Interviewer: The target is a fluoroacetyl-CoA-specific thioesterase-like domain-containing protein from Fusobacteriales: MLEVGMKLEVEKLVTDNDTASKAASGAVEVLATPFMIAWMEEASLHLAQKGLENGLTTVGTEVNIKHLKGTLVGKTVKIVSVLREIDRKKLVFDVEALEDGVVVGTGTHTRFIIDPVKFYEKLKNAK

The starting binder is a nanobody, numbered sequentially along its chain: QVQLQESGGGLVQAGGSLKLSCTASGLTIYTYVMGWFRQIARKKREFVASISWLDGSTNYLDSVKGRFIISRDDAKNTLYLQMNSLKPEDTAVYYCAATPPFPGSSRNYSYLYWGQGTQVTVSS

Here is the predicted structure of the unmutated complex.
């Protein structure tokens, strides 16, 4: 059952595959903003999934996130998602990314509860 | 409650075959990305194979391509891993895992649900 205040924390190691500059050999490589955002979305998806009925999932509809500090390859980032709001099928999450206790990213993420089979079928059949 | 239960592990000679099964309850595997992982003693858990939701697209760890085949039976809600031409280095605890998909992304995600694992031992 979904409840406001539900929380998920996960740790992510920044690798060479998580940077925008993977072709620039020898350059200082940092975690790319879209990958940090993807980790926040993944955490929010998983948090919601733990409280959903069998057969349901969520899809993302909005990200409003600031990337405040770069993180080097080889460092670990903690991702935190907290379910802040439930409005029917709409879920809003507060999300943070932290390196050694320092916030490196923060914001909100919105997801909607869906039946994934019905959702996919509607997309396939759209005119 | 989601539960993933592996079976079919055991001892086998090098060059032999085993077929692992993973029966799911509390989720419908057809709507999940399903995967197999393995953990060699005291090493990091490593990806072995996955099968995507709906269309059943598969991915494999390079070292098992051509030897291992992931498949699923949606009617039985069961995931399989056929392991052929087994080598001693395939010795590990094998885990079944599941994660929900979301549209528009092909990125690797951490898997959400995990089984307890089944031991596979390949003797020389």
């Amino acid at each position: 059952m979904l409840e406001v205040g539900m929380k998920l924390e996960v740790e992510k190691l920044v690798t060479d595959n998580d940077t925008a500059s993977k072709a620039a050999s020898g350059a200082v490589e940092v975690l790319a903003t879209p990958f940090m955002i993807a980790w926040m979305e993944e955490a929010s998806l998983h948090l919601a999934q733990k409280g959903l009925e069998n057969g349901l999932t969520t899809v993302g509809t909005e990200v409003n996130i600031k990337h405040l500090k770069g993180t080097l390859v080889g460092k670990t980032v903690k991702i935190v998602s907290v379910l802040r709001e439930i409005d029917r099928k709409k879920l809003v999450f507060d999300v943070e990314a932290l390196e050694d206790g320092v916030v490196v990213g923060t914001g909100t993420h919105t997801r909607f509860i869906i039946d994934p089979v019905k959702f996919y079928e509607k997309l396939k059949n759209a005119k | 409650q989601v539960q993933l239960q592996e079976s079919g592990g055991g001892l086998v000679q090098a060059g032999g075959s085993l077929k692992l099964s993973c029966t799911a309850s509390g989720l419908t595997i057809y709507t999940y990305v399903m995967g197999w992982f393995r953990q060699i003693a005291r090493k990091k858990r490593e990806f072995v194979a996955s099968i995507s939701w709906l269309d059943g697209s598969t991915n494999y760890l390079d070292s098992v391509k051509g030897r291992f085949i992931i498949s699923r039976d949606d009617a039985k809600n069961t995931l399989y891993l056929q392991m052929n031409s087994l080598k001693p280095e395939d010795t590990a605890v094998y885990y079944c895992a599941a994660t929900p998909p979301f549209p528009g992304s092909s990125r690797n995600y951490s898997y959400l649900y995990w089984g307890q694992g089944t031991q596979v031992t390949v003797s020389s």

Where do they meet?

Designer: The binder's CDR3 loop lies against the target's helical Glu42, Leu45, His46 and Gln49, while CDR1 and CDR2 reach the target's Pro116 and Tyr120. These structures and all outcomes are computed rather than measured, with each effect on binding judged from the modelled interface. Each trial mutates the incumbent, the best binder so far, and only improvements are kept.

Interviewer: Do leucine in place of Trp53, phenylalanine in place of Pro100 and tyrosine in place of Phe102 hurt binding?

Designer: Yes, predicted binding falls sharply. Trp53 in CDR2 rests on the target's Pro116 and Tyr120. In CDR3, Pro100 touches the target's Leu45, His46 and Gln49, and Phe102 its Glu41 and Leu45. The variant has no reliable placement, and any of the three mutations could be responsible.

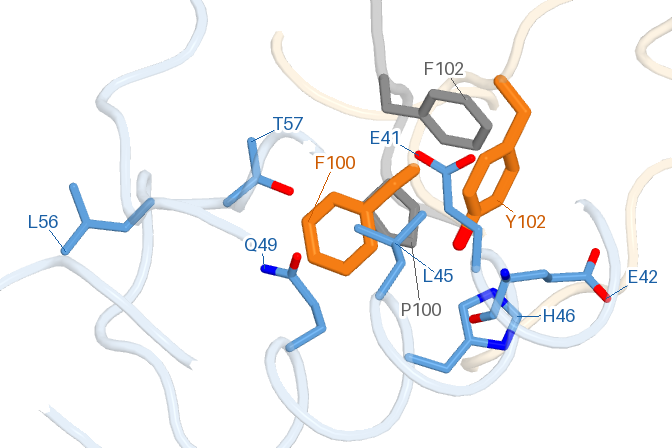
Binder mutations Pro100 to phenylalanine and Phe102 to tyrosine, overlaid on the earlier pose, with old side chains gray, new ones orange, and target residues including Leu45 and His46 blue. Throughout, dashed lines are the polar contacts of just the one model drawn; some don't hold up in repeat predictions, and the text doesn't count them.

Interviewer: Would leucine in place of Pro100, tyrosine in place of Phe102 and leucine in place of Arg107 raise or lower binding?

Designer: Lower it greatly, by the prediction. This again alters CDR3's contacts with the helix, and also removes the arginine lying against the target's Phe35. No dependable pose emerges, and the effects cannot be separated.

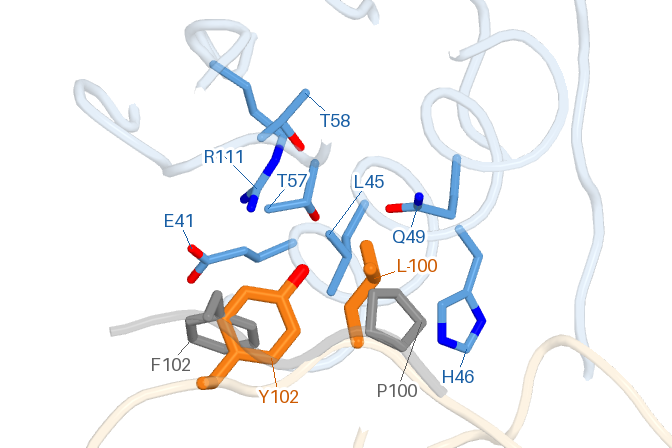
Leucine at binder position 100 and tyrosine at 102, overlaid on the earlier pose near the target's Glu41, Leu45 and His46.

Interviewer: Is it true that asparagine in place of Pro100, alone, would leave binding unaffected?

Designer: No, predicted binding drops steeply, and the binder's position becomes uncertain. Proline's compact ring fits against the target's Leu45, His46 and Gln49 while restraining the loop's backbone. Asparagine is polar and more flexible, so it probably sacrifices both fit and shape.

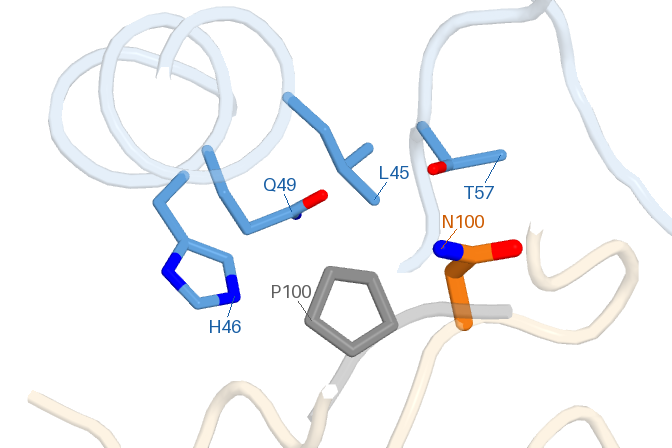
Asparagine in place of the binder's Pro100, beside the target's Leu45, His46 and Gln49.

Interviewer: Do arginine in place of Leu27, tryptophan in place of Pro103 and methionine in place of Arg107 improve binding?

Designer: No, they are predicted to make it much worse. Leu27 in CDR1 only grazes the target's Asn54, whereas arginine hydrogen-bonds to the backbone of its Leu52. Pro103 in CDR3 has no stable contact, whereas tryptophan meets the target's Val59, Ile114, Pro116 and Phe119. Methionine gives up Arg107's contact with the target's Phe35. That loss may matter, but the contacts alone don't explain so large a fall.

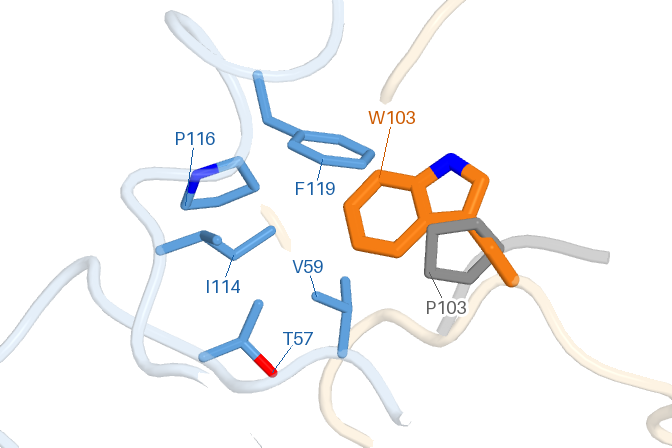
Tryptophan in place of the binder's Pro103, with the target's Val59, Ile114, Pro116 and Phe119.

Interviewer: True or false: valine in place of Leu27 would boost affinity.

Designer: False; predicted affinity stays about level, so leucine remains. Both side chains merely brush the target's Asn54, which suggests that shortening this peripheral residue costs little.

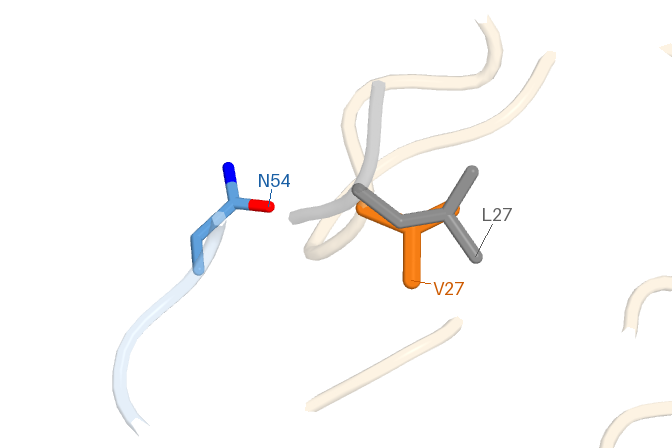
Valine in place of the binder's Leu27, near the target's Asn54.

Interviewer: Do tyrosine in place of Pro100, glycine in place of Pro103 and proline in place of Asn108 hurt binding?

Designer: Yes, heavily, in the prediction, with no settled pose. Pro103 and Asn108 make little contact, the latter just skimming the target's Glu42, but moving prolines around could reshape CDR3. Losing Pro100 is also a plausible cause, given the asparagine result.

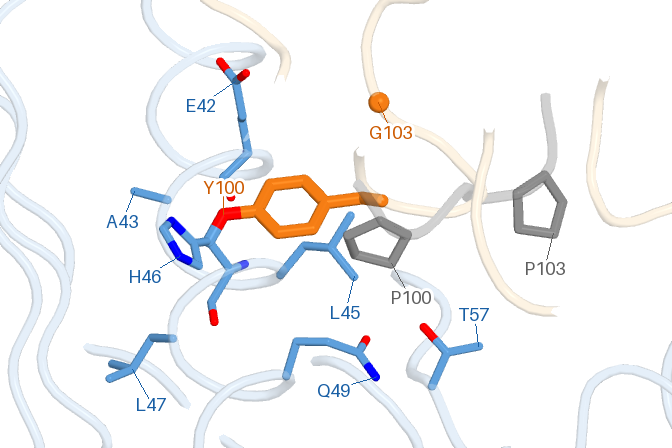
Tyrosine at binder position 100 and glycine at 103, with the target's Leu45, His46 and Gln49.

Interviewer: Would isoleucine in place of Leu112 be expected to raise or lower binding?

Designer: Lower it, and by a lot. Leu112 in CDR3 sits against the target's His46 and Gln49, while the variant cannot be placed with confidence. Isoleucine is equally large and similarly greasy but branches nearer the backbone, so shape seems to matter here.

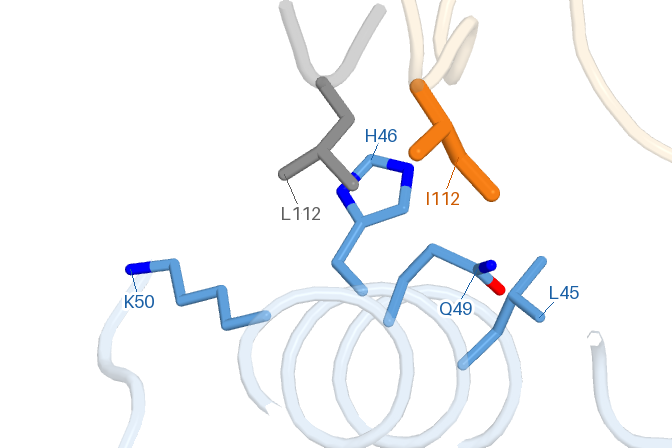
Isoleucine in place of the binder's Leu112, by the target's His46, Gln49 and Lys50.

Interviewer: Would aspartate in place of Leu112 leave binding unaffected?

Designer: No, computed binding drops far, without a reliable pose. Aspartate branches where leucine does, but is shorter and charged. Although the target's Lys50 is nearby, covering its His46 and Gln49 apparently calls for a nonpolar side chain.

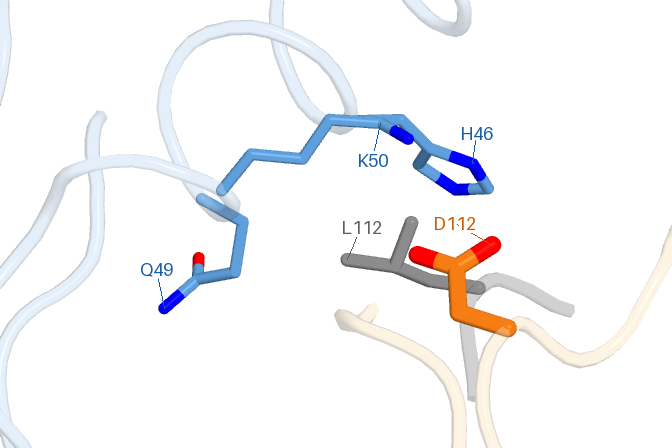
Aspartate in place of the binder's Leu112, by the target's His46, Gln49 and Lys50.

Interviewer: Do asparagine in place of Phe102, threonine in place of Tyr111 and isoleucine in place of Leu112 improve binding?

Designer: No, the prediction is far worse, and the pose is unresolved. Gone are the ring against the target's Glu41 and Leu45 and another lightly touching its His46. Isoleucine at 112 is damaging alone, so this says little about the other two.

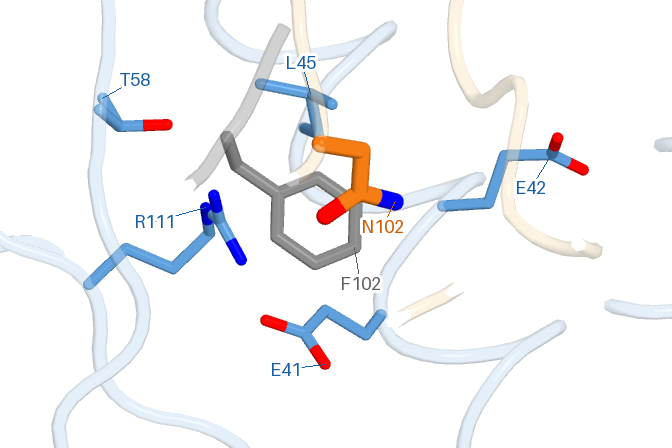
Asparagine in place of the binder's Phe102, overlaid on the earlier pose near the target's Glu41, Glu42 and Leu45.

Interviewer: True or false: tyrosine in place of Leu54, lysine in place of Tyr109 and leucine in place of Tyr113 would boost affinity.

Designer: False; predicted affinity goes far down. Leu54 in CDR2 leans on the target's Tyr120. In CDR3, Tyr109 lies against the target's Glu42, and Tyr113 skims its Gln49 and Lys50. With no trustworthy pose for the variant, the cause is unclear.

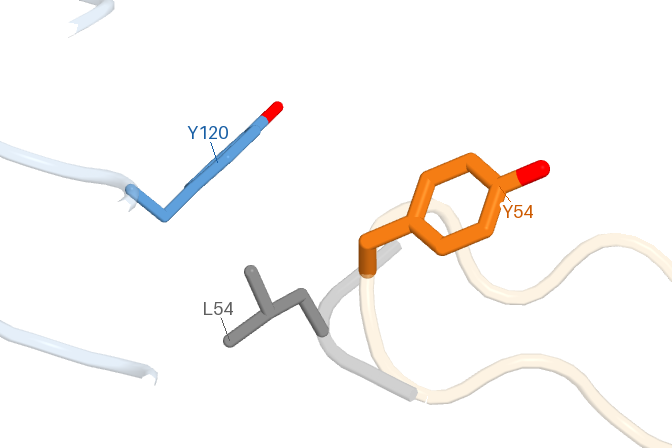
Tyrosine in place of the binder's Leu54, overlaid on the earlier pose beside the target's Tyr120.

Interviewer: Does leucine in place of Tyr113 hurt binding by itself?

Designer: Yes, the predicted loss is large, and the binder again lacks a definite position. That could account for the previous trial. Tyrosine's faint contact with the target's Gln49 and Lys50 doesn't explain it; perhaps the ring supports the base of CDR3.

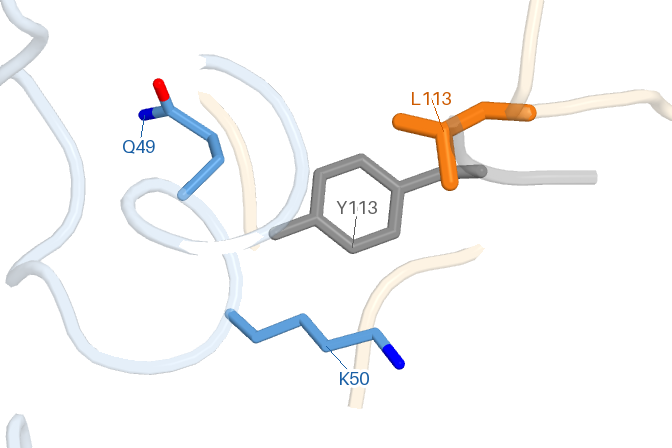
Leucine in place of the binder's Tyr113, near the target's Gln49 and Lys50.

Interviewer: Would tyrosine in place of Thr28, arginine in place of Tyr109 and phenylalanine in place of Tyr111 raise or lower binding?

Designer: Raise it, the prediction says, so all three enter the incumbent. Thr28 in CDR1 hardly reaches the target's Asn54, whereas tyrosine lies against both Asn54 and Gly55. Arg109 has less contact with the target's Glu42 than tyrosine had, despite their opposite charges, and Phe111 keeps the light touch on its His46. A broad ring covering that target loop is a plausible source of the gain, but no mutation is isolated.

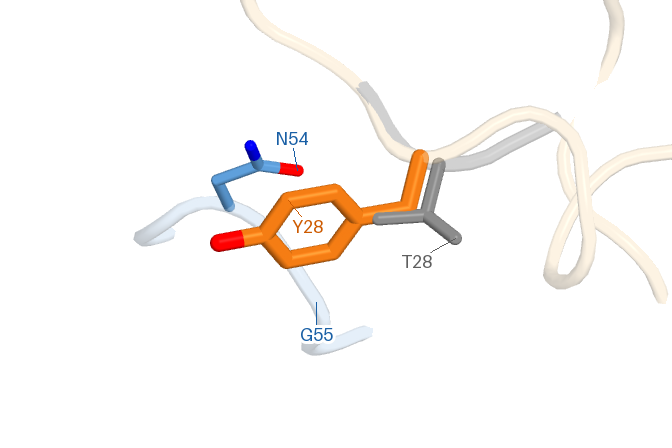
Tyrosine in place of the binder's Thr28, with the target's Asn54 and Gly55.

Interviewer: Is it true that serine in place of Tyr28, isoleucine in place of Pro101 and leucine in place of Phe111 would leave binding unaffected?

Designer: No, modelled binding drops sharply, leaving no clear pose. Serine is probably too small to cover the target's Asn54 and Gly55. Pro101 has no lasting contact and Phe111 only grazes the target's His46, though replacing either could disturb CDR3. The blame cannot be divided.

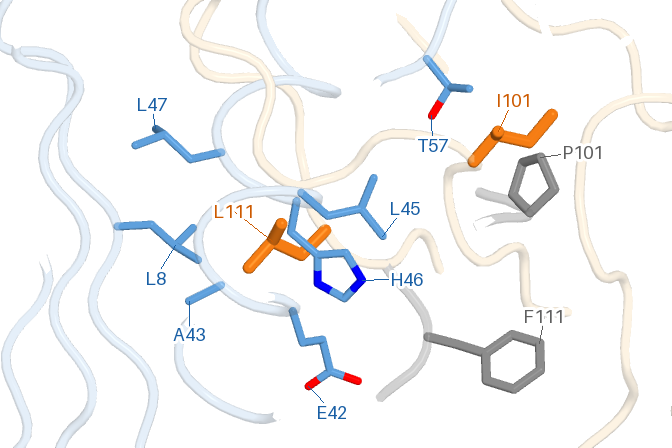
Isoleucine at binder position 101 and leucine at 111, overlaid on the earlier pose with the target's Leu45, His46 and Thr57.

Interviewer: Does valine in place of Leu112 improve binding?

Designer: No, it is predicted to be much worse, with an uncertain pose. In this incumbent, leucine contacts the target's His46, Gln49 and Lys50. Valine shares isoleucine's early branch and is shorter, so it probably cannot fill the same space.

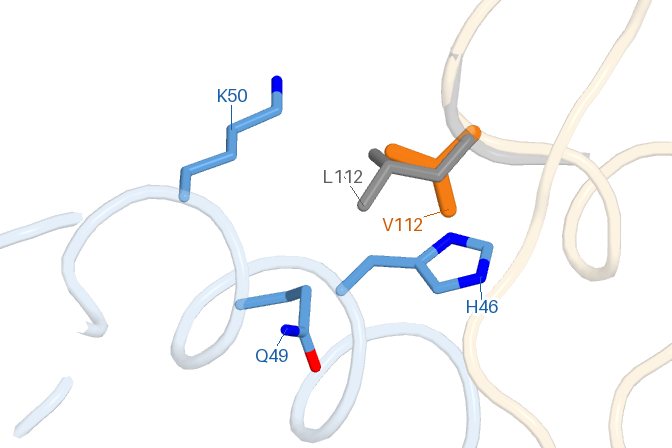
Valine in place of the binder's Leu112, overlaid on the earlier pose by the target's His46, Gln49 and Lys50.

Interviewer: True or false: glycine in place of Ser110 would boost affinity.

Designer: False; computed affinity falls steeply, and no pose is convincing. This CDR3 serine hydrogen-bonds to the target's Lys12 and Glu42, and its backbone also bonds to Glu42. Glycine removes the hydroxyl and may loosen that backbone.

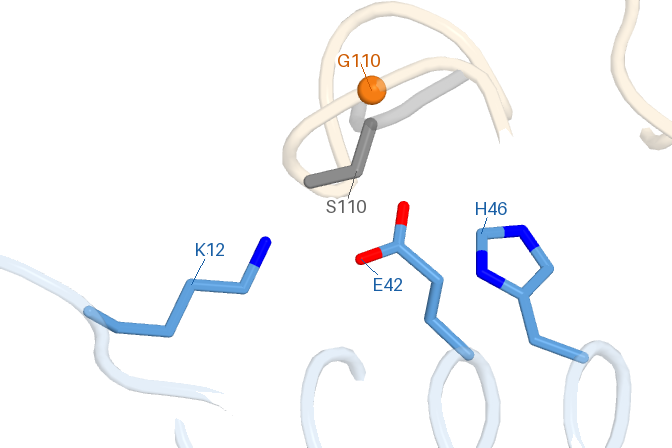
Glycine in place of the binder's Ser110, overlaid on the earlier pose by the target's Lys12, Glu42 and His46.

Interviewer: Does glutamine in place of Asn108 hurt binding?

Designer: Yes, badly, according to the prediction. In this incumbent, Asn108 hydrogen-bonds to the target's Asp18 and, through its own backbone, to the target's Lys12. The variant has no secure placement. Glutamine keeps the amide, but its extra carbon may put that group out of register.

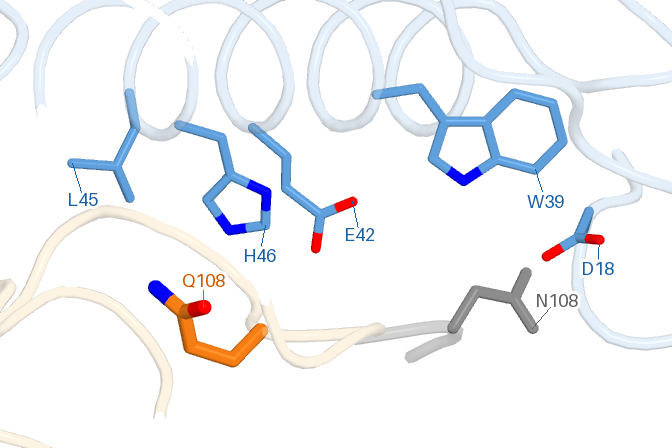
Glutamine in place of the binder's Asn108, overlaid on the earlier pose near the target's Asp18, Trp39 and Glu42.

Interviewer: Would glycine in place of Pro101 be expected to raise or lower binding?

Designer: Raise it, and this becomes the incumbent. Proline makes no consistent contact, and glycine only brushes the target's Thr57, but neighboring Phe102 gains contacts with the target's Val59 and Tyr120. A freer backbone probably lets that ring settle into the hydrophobic patch. The gain comes despite Tyr28 losing the target's Gly55 and Asn108 losing its backbone bond to the target's Lys12.

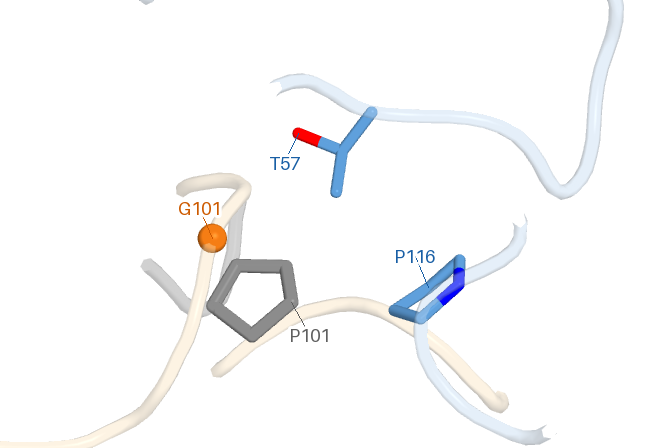
Glycine in place of the binder's Pro101, with the target's Thr57 and Pro116.

Interviewer: Would phenylalanine in place of Leu112 leave binding unaffected?

Designer: No, predicted binding drops greatly, with no dependable pose. The ring may be too bulky for leucine's place against the target's His46 and Gln49. Together with isoleucine, valine and aspartate, this suggests a need for both nonpolar character and a particular shape.

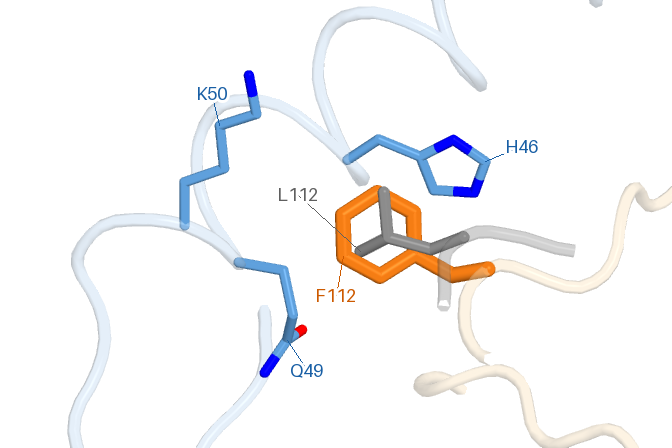
Phenylalanine in place of the binder's Leu112, by the target's His46, Gln49 and Lys50.

Interviewer: Which design comes out best overall?

Designer: The one carrying Tyr28, Gly101, Arg109 and Phe111. Its predicted binding is far better than the start's, though confidence in the interface is only moderate. Its sequence is: QVQLQESGGGLVQAGGSLKLSCTASGLYIYTYVMGWFRQIARKKREFVASISWLDGSTNYLDSVKGRFIISRDDAKNTLYLQMNSLKPEDTAVYYCAATPGFPGSSRNRSFLYWGQGTQVTVSS

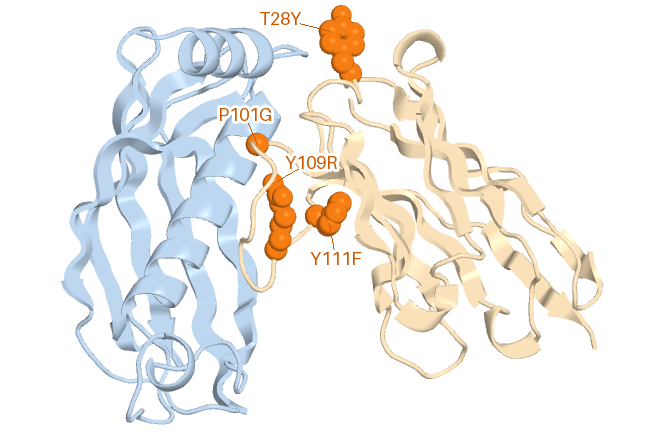
The final complex, with the target pale blue, the binder pale orange and side chains that differ from the start as orange spheres.

Interviewer: What does this target want from a binder?

Designer: The predictions favor compact nonpolar residues, the binder's Pro100 and Leu112, against the target helix around His46 and Gln49, flanked by hydrogen bonds from the binder's Thr99 and Tyr32. They favor a small hydroxyl at 110 for the target's Lys12 and Glu42, and a flexible glycine at 101 beside an aromatic Phe102, which covers the target's Val59, Ile114, Pro116, Phe119 and Tyr120.

Around that core, the binder's Tyr28 meets the target's Asn54, Tyr30 its Val117, Thr31 and Trp53 its Pro116, Leu54 its Tyr120, and Arg107 its Phe35 and Asn17 backbone, though none of these is tested alone.

The predictions argue against replacing the binder's Pro100 or Leu112, removing Ser110's hydroxyl, lengthening Asn108 or trading Tyr113's ring for leucine. Even a conservative swap, or one at a residue with little contact, can be costly in this CDR3.